# A nanobody against a hydrogenase expression/formation protein

Target, a hydrogenase expression/formation protein from Gammaproteobacteria: MPSTLIRLMIEQQDYPVVDTTTLDDFLQAQPHSVLFFTGDPKKYPESDDVAVILPELAAHFAGRFRVAVVAREAEEALQQRFPFSSWPALVFLRGEHYLGAITRVQNWSDYLGEIERLLGAEALHLRGVGIPVIATGVVQG

Starting nanobody (VHH): QVQLVESGGGLVQAGGSLRLSCAASGSIAGAYRAGWYRQAPGKQRELVAAILRSGFLMYADSVKGRFTLSRDNAKNTVYLQMNSLKPEDTAVYYCNVLTETDYWGQGTQVTVSS

The site is largely helical. The target offers hydrophobic side chains at Leu5, Leu8, Val52, Ile53 and Trp108, acids at Asp49 and Glu56, and a loop at Val105, Gln106 and Asn107. All three CDRs and some framework residues meet it.

The structures and binding effects described here are model predictions, not experimental findings. Each step edits the parent, meaning the best design so far, and is compared with it. Numbering is sequential along each chain, and residues belong to the binder unless assigned to the target.

## The helical face and its edges

The Arg33Gln/Glu100His variant is predicted to show weaker binding than the parent. In the parent, CDR1's Arg33 lies against target Val52 and forms a salt bridge with target Glu56, while CDR3's Glu100 touches target Leu8. Glutamine removes the positive charge, but the variant has no reliable pose, so neither edit can be singled out.

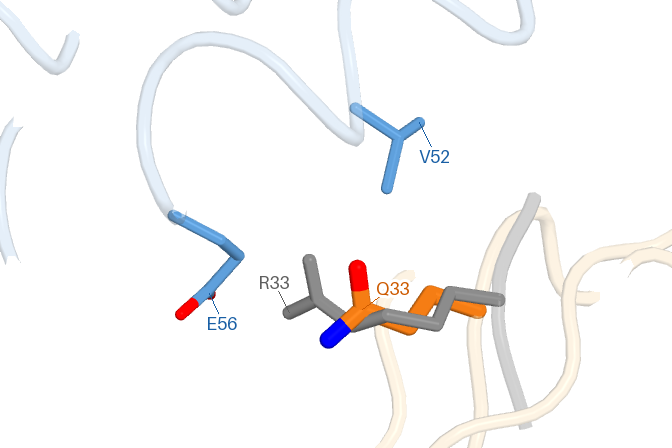
Arg33Gln near target Val52 and Glu56, with the old side chain gray, the new one orange and target residues blue. In every panel, a dashed line is a polar contact in that particular model; the text goes by what most predictions agree on, which may be fewer bonds.

As modelled, Arg33Asn/Leu98Lys leaves the binder holding the target far less tightly. Again the pose is uncertain. Both original side chains cover target Val52, and a short amide and a charged lysine may be poor partners for that hydrophobic surface.

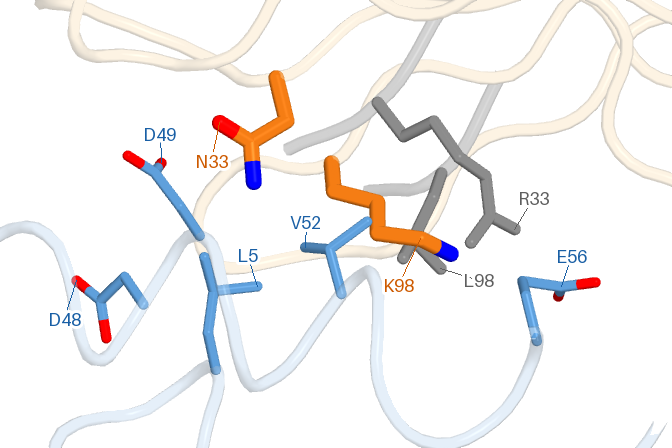
Arg33Asn/Leu98Lys among target Leu5, Asp48, Asp49, Val52 and Glu56.

With Leu52Arg/Phe56Tyr in CDR2, predicted binding weakens sharply. The parent's Leu52 rests on target Asp49 and Ile53, and Phe56 on the target loop. Adding a charge and a hydroxyl could disrupt this packing, though no dependable pose emerges to show it.

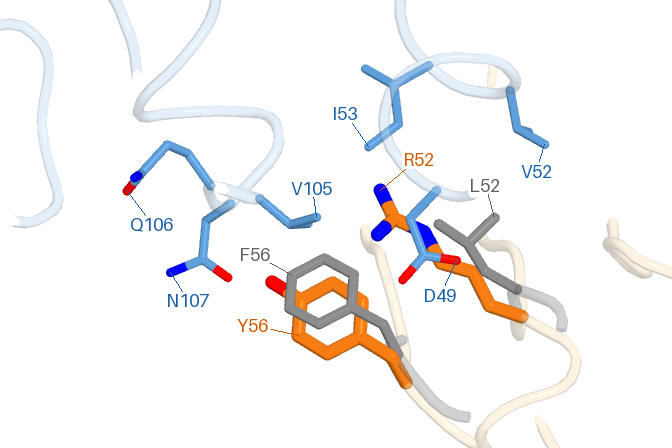
Leu52Arg/Phe56Tyr laid onto the parent's pose, beside target Asp49, Val52, Ile53 and the Val105 to Asn107 loop.

## Around target Trp108 and Gln12

Carrying Tyr59Trp/Asp102Glu, the binder is predicted to attach much more firmly, and this variant becomes the parent. Tyr59 in CDR2 only grazes target Trp108, whereas the larger Trp59 packs against it and makes a backbone hydrogen bond. In CDR3, Asp102 has no stable contact, and the longer Glu102 just reaches target Gln12. The pose also shifts: Phe56 gains target Ile53, Trp108 and Tyr111, and Asp61 leaves target Ser109. The gain belongs to the edits jointly.

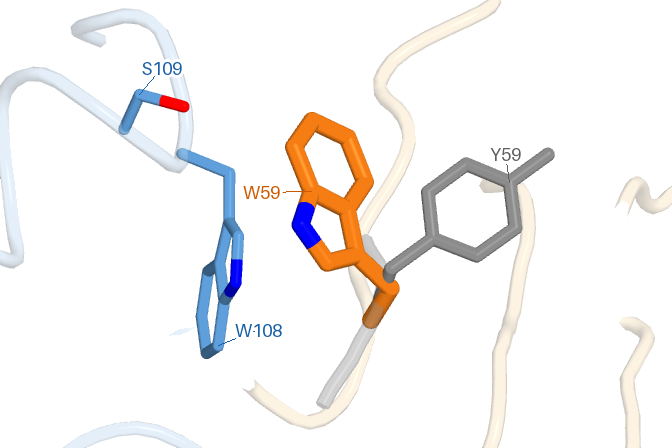
Tyr59Trp beside target Trp108 and Ser109, with the old binder laid onto the new pose.

Taken as a pair, Tyr32Val/Trp59Phe appears to disfavor predicted binding strongly. Val32 in CDR1 still meets target Leu5, as does Leu98 now. Phe59 keeps the backbone hydrogen bond to target Trp108 but loses the packing, which suggests that ring size matters, although the edit at 32 may contribute.

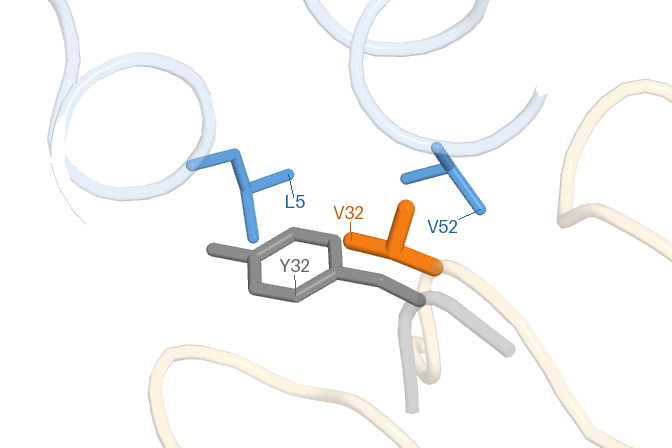
Tyr32Val beside target Leu5 and Val52.

The Arg33Phe/Phe56His variant is expected to show far weaker binding than the parent. Arg33 covers target Val52, and Phe56 spans target Ile53, the loop, Trp108 and Tyr111. A rigid ring at 33 or a smaller, polar one at 56 might fit badly, but the pose is too uncertain to tell.

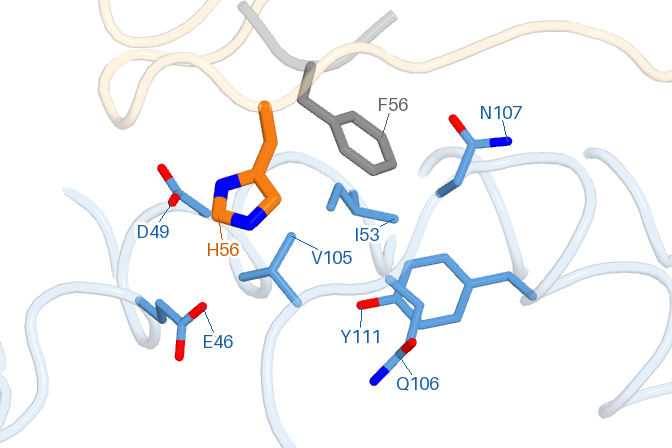
Phe56His near target Ile53, Val105, Gln106, Asn107 and Tyr111.

Glu102Ser is predicted to leave the binder gripping the target less tightly. Glutamate brushes target Gln12, while serine makes no lasting contact. This isolated edit suggests that an acid able to accept a hydrogen bond from that glutamine is useful, even at the rim.

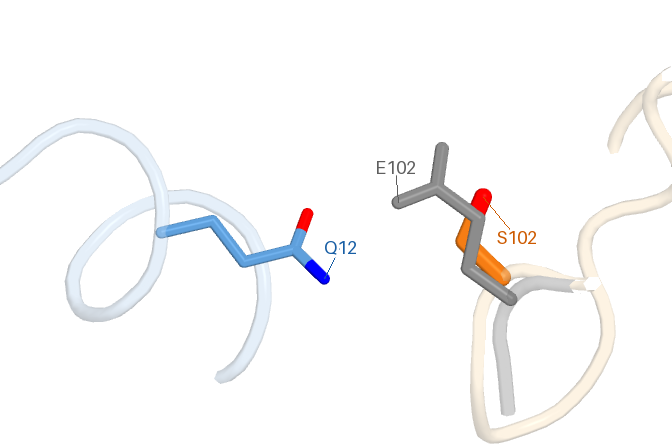
Glu102Ser opposite target Gln12.

## CDR2 between target Asp49 and the loop

With Ser54Val/Phe56Met, predicted binding improves, and both edits pass into the parent. Ser54 only skims target Asp49, and Val54 adds a light touch on target Val105. Flexible Met56 keeps target Ile53, Asn107 and Trp108, covering less than phenylalanine does. The benefit may lie nearby: Arg53 now packs against target Asp49 and hydrogen-bonds to the backbone of target Pro45, and Tyr32 reaches target Asp48. Leu52, meanwhile, loses target Asp49 and Val52.

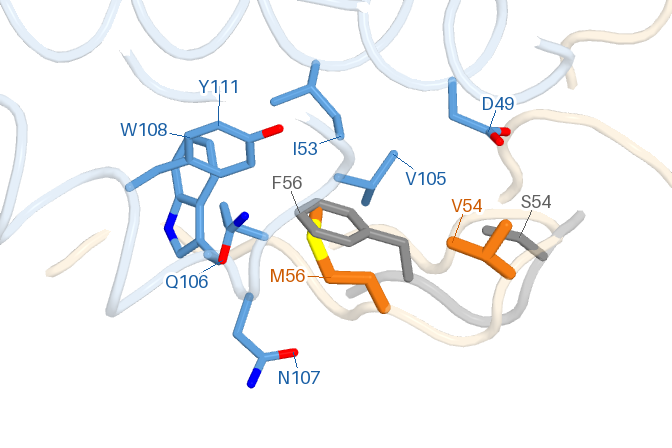
Ser54Val/Phe56Met among target Asp49, Ile53, the Val105 to Trp108 stretch and Tyr111.

Carrying Arg53Thr/Leu57Ala, the binder is expected to attach far less firmly. Threonine loses all of arginine's contacts, including a salt bridge to target Asp49. Position 57 grazes target Trp108 with either side chain, so the edit at 53 is the likelier cause.

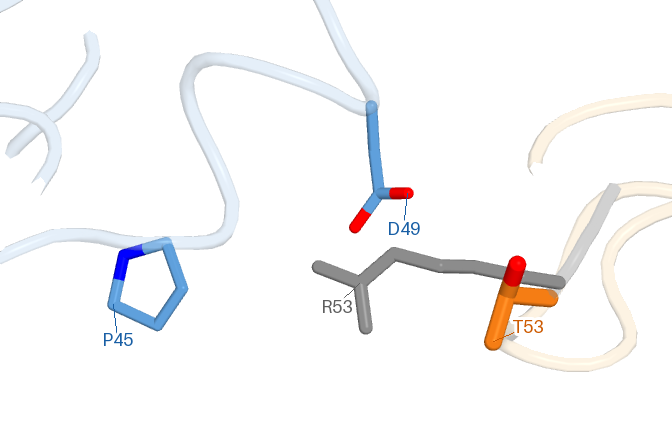
Arg53Thr near target Pro45 and Asp49.

Taken together, Met56Leu/Glu102Asp appears binding-neutral in the prediction, so the parent stays. Leu56 trades methionine's packing for light contact along the target loop. Glu102 hydrogen-bonds to target Gln12 in this parent, and Asp102 does too, so either acid seems to serve.

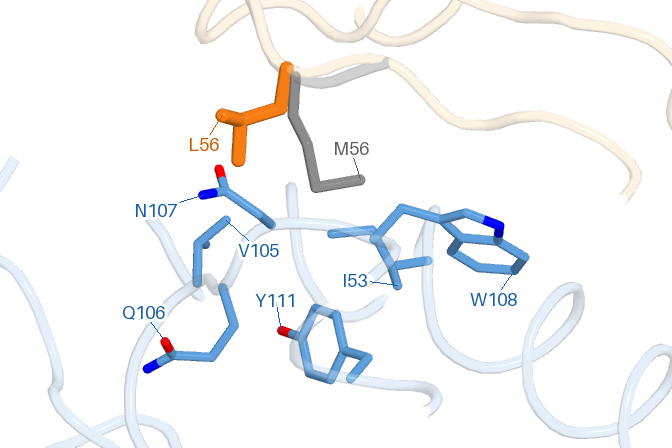
Met56Leu beside target Ile53, the Val105 to Trp108 stretch and Tyr111.

## The patches at target Leu5, Val52 and Ile53

The Leu98Ser/Thr99Gly variant is predicted to show much weaker binding than the parent. Leu98 bridges target Leu5 and Val52, and small, polar serine holds neither. Gly99 makes only faint contacts, as threonine does, and may loosen CDR3. The hydrogen bond from Glu102 to target Gln12 also goes, and a salt bridge from Arg33 to target Glu56 does not make up for the losses.

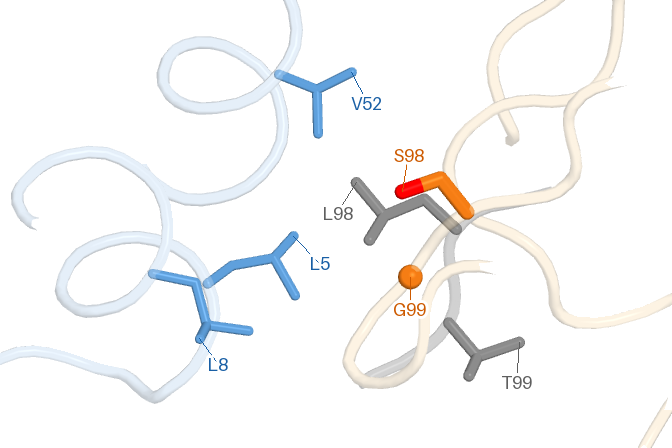
Leu98Ser/Thr99Gly near target Leu5, Leu8 and Val52.

As modelled, Val54Lys/Met58Val leaves the binder less tightly bound. Lys54 gains a salt bridge to target Glu46, but shorter Val58 keeps only target Trp108, where methionine also reaches target Ile53 and Glu56. Arg53 stops packing on target Asp49. The new charge pair seems insufficient to offset the lost packing.

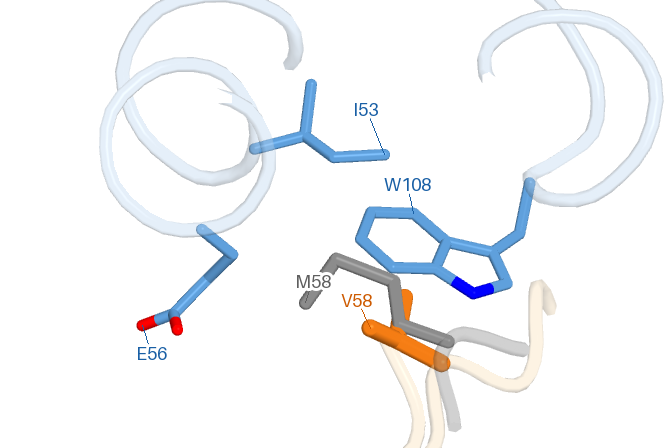
Met58Val near target Ile53, Glu56 and Trp108.

## Around target Asp48, Asp49 and Val105

With Arg53Pro, predicted binding weakens greatly. No reliable pose remains. Proline can replace neither the salt bridge to target Asp49 nor the hydrogen bond to target Pro45, and it may also distort the CDR2 backbone.

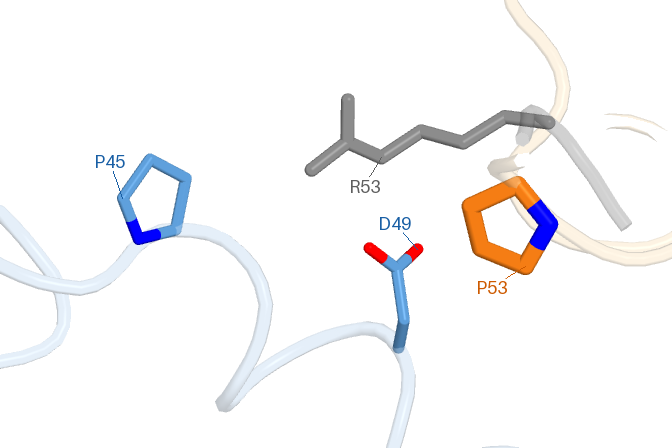
Arg53Pro laid onto the parent's pose, near target Pro45 and Asp49.

Carrying Tyr32Ser, the binder is predicted to attach about as firmly, and the parent is kept. Tyrosine's packing on target Leu5 and Asp48 gives way to slight contact with target Leu5 and Val52, while Leu52 regains target Val52. Arg53 loses its hydrogen bond to target Pro45 and its packing on target Asp49. The ring at 32 thus looks dispensable, which points toward Trp59Phe as the costlier edit in the earlier pair, without proving it.

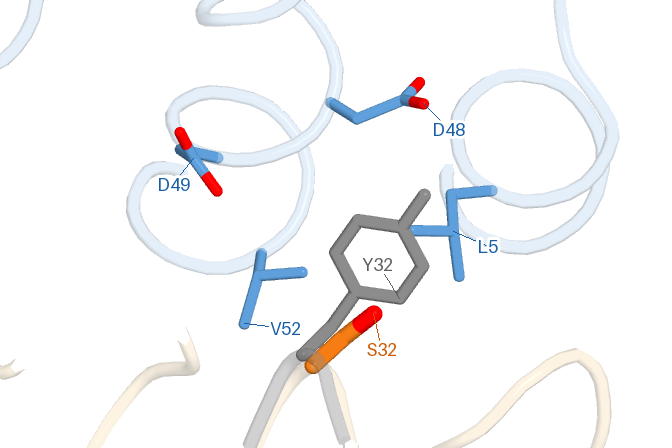
Tyr32Ser among target Leu5, Asp48, Asp49 and Val52.

Taken as a pair, Met56Ser/Leu98Val appears to leave predicted binding level, and neither edit is retained. Ser56 keeps target Asn107 and hydrogen-bonds to the backbone of target Trp108, perhaps compensating for its smaller size. Val98 still covers target Leu5 and Val52, consistent with a need for hydrophobic character more than for leucine itself. Tyr32 and Arg33 gain contacts, while Arg53 and Met58 lose some.

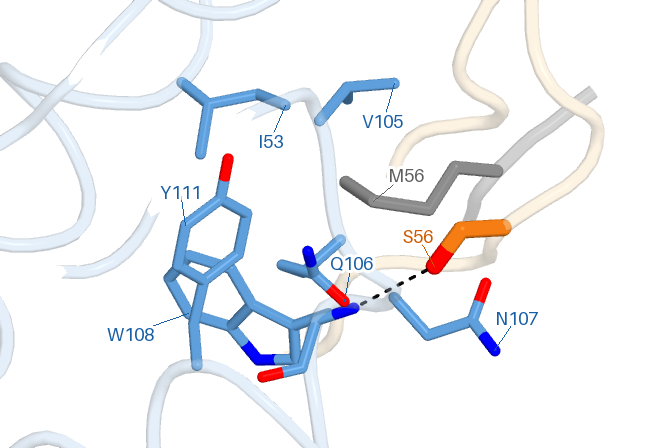
Met56Ser beside target Ile53, the Val105 to Trp108 stretch and Tyr111.

The Val54Leu variant is predicted to show stronger binding than the parent, and replaces it. Where valine only grazes target Asp49 and Val105, the longer leucine packs against both, plausibly filling a gap. Met56 moves from target Ile53 to Val105. Arg53 gives up its packing on target Asp49 and its bond to target Pro45, but keeps the salt bridge.

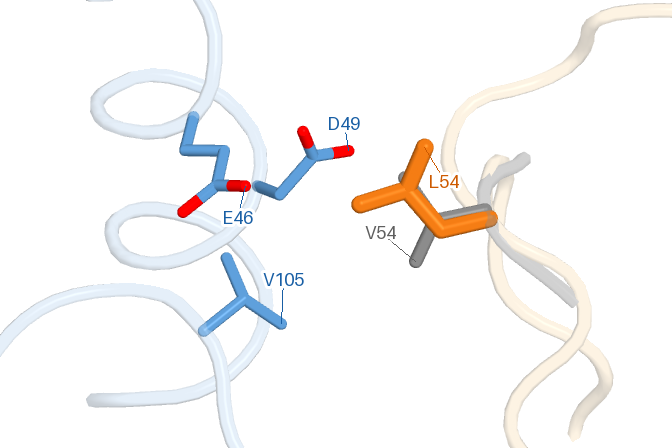
Val54Leu near target Glu46, Asp49 and Val105.

Arg53Ser is expected to leave the binder far less tightly attached. The variant has no trustworthy pose. The salt bridge to target Asp49 is Arg53's remaining contact in this parent, so its removal is the likely cause, as it could also be for threonine and proline.

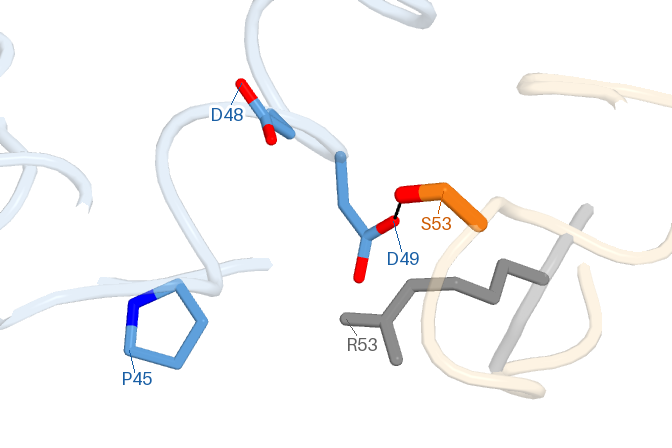
Arg53Ser near target Pro45, Asp48 and Asp49.

## What the target wants

The best design carries Ser54Leu/Phe56Met/Tyr59Trp/Asp102Glu. It has a confidently modelled interface and is predicted to bind far better than the start.

Final sequence: QVQLVESGGGLVQAGGSLRLSCAASGSIAGAYRAGWYRQAPGKQRELVAAILRLGMLMWADSVKGRFTLSRDNAKNTVYLQMNSLKPEDTAVYYCNVLTETEYWGQGTQVTVSS

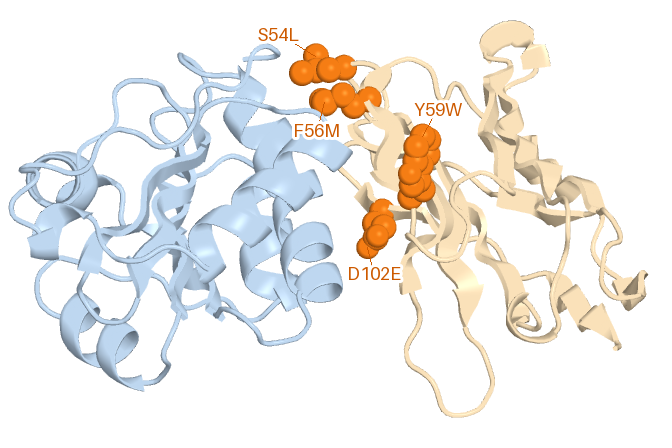
The final complex, with the target pale blue, the binder pale orange and the side chains that differ from the start as orange spheres.

The predictions favor Arg53 paired with target Asp49, and Leu54 packed between target Asp49 and Val105. They favor a hydrophobic side chain at 98, leucine or valine, over target Leu5 and Val52, and an acid at 102 facing target Gln12. Near target Trp108 they favor Trp59 and the long Met58, which also reaches target Ile53. Both of those preferences rest on paired edits, and Trp59 holds only its backbone hydrogen bond in the final model.

Arg33 on target Val52 and Leu52 on target Ile53 are worth keeping, although neither is changed alone. Position 32 tolerates serine, and 56 accepts methionine or, in paired edits, leucine or serine. The predictions argue against removing the charge at 53 or 102, placing a polar residue at 98, or trading hydrophobic packing for a new salt bridge.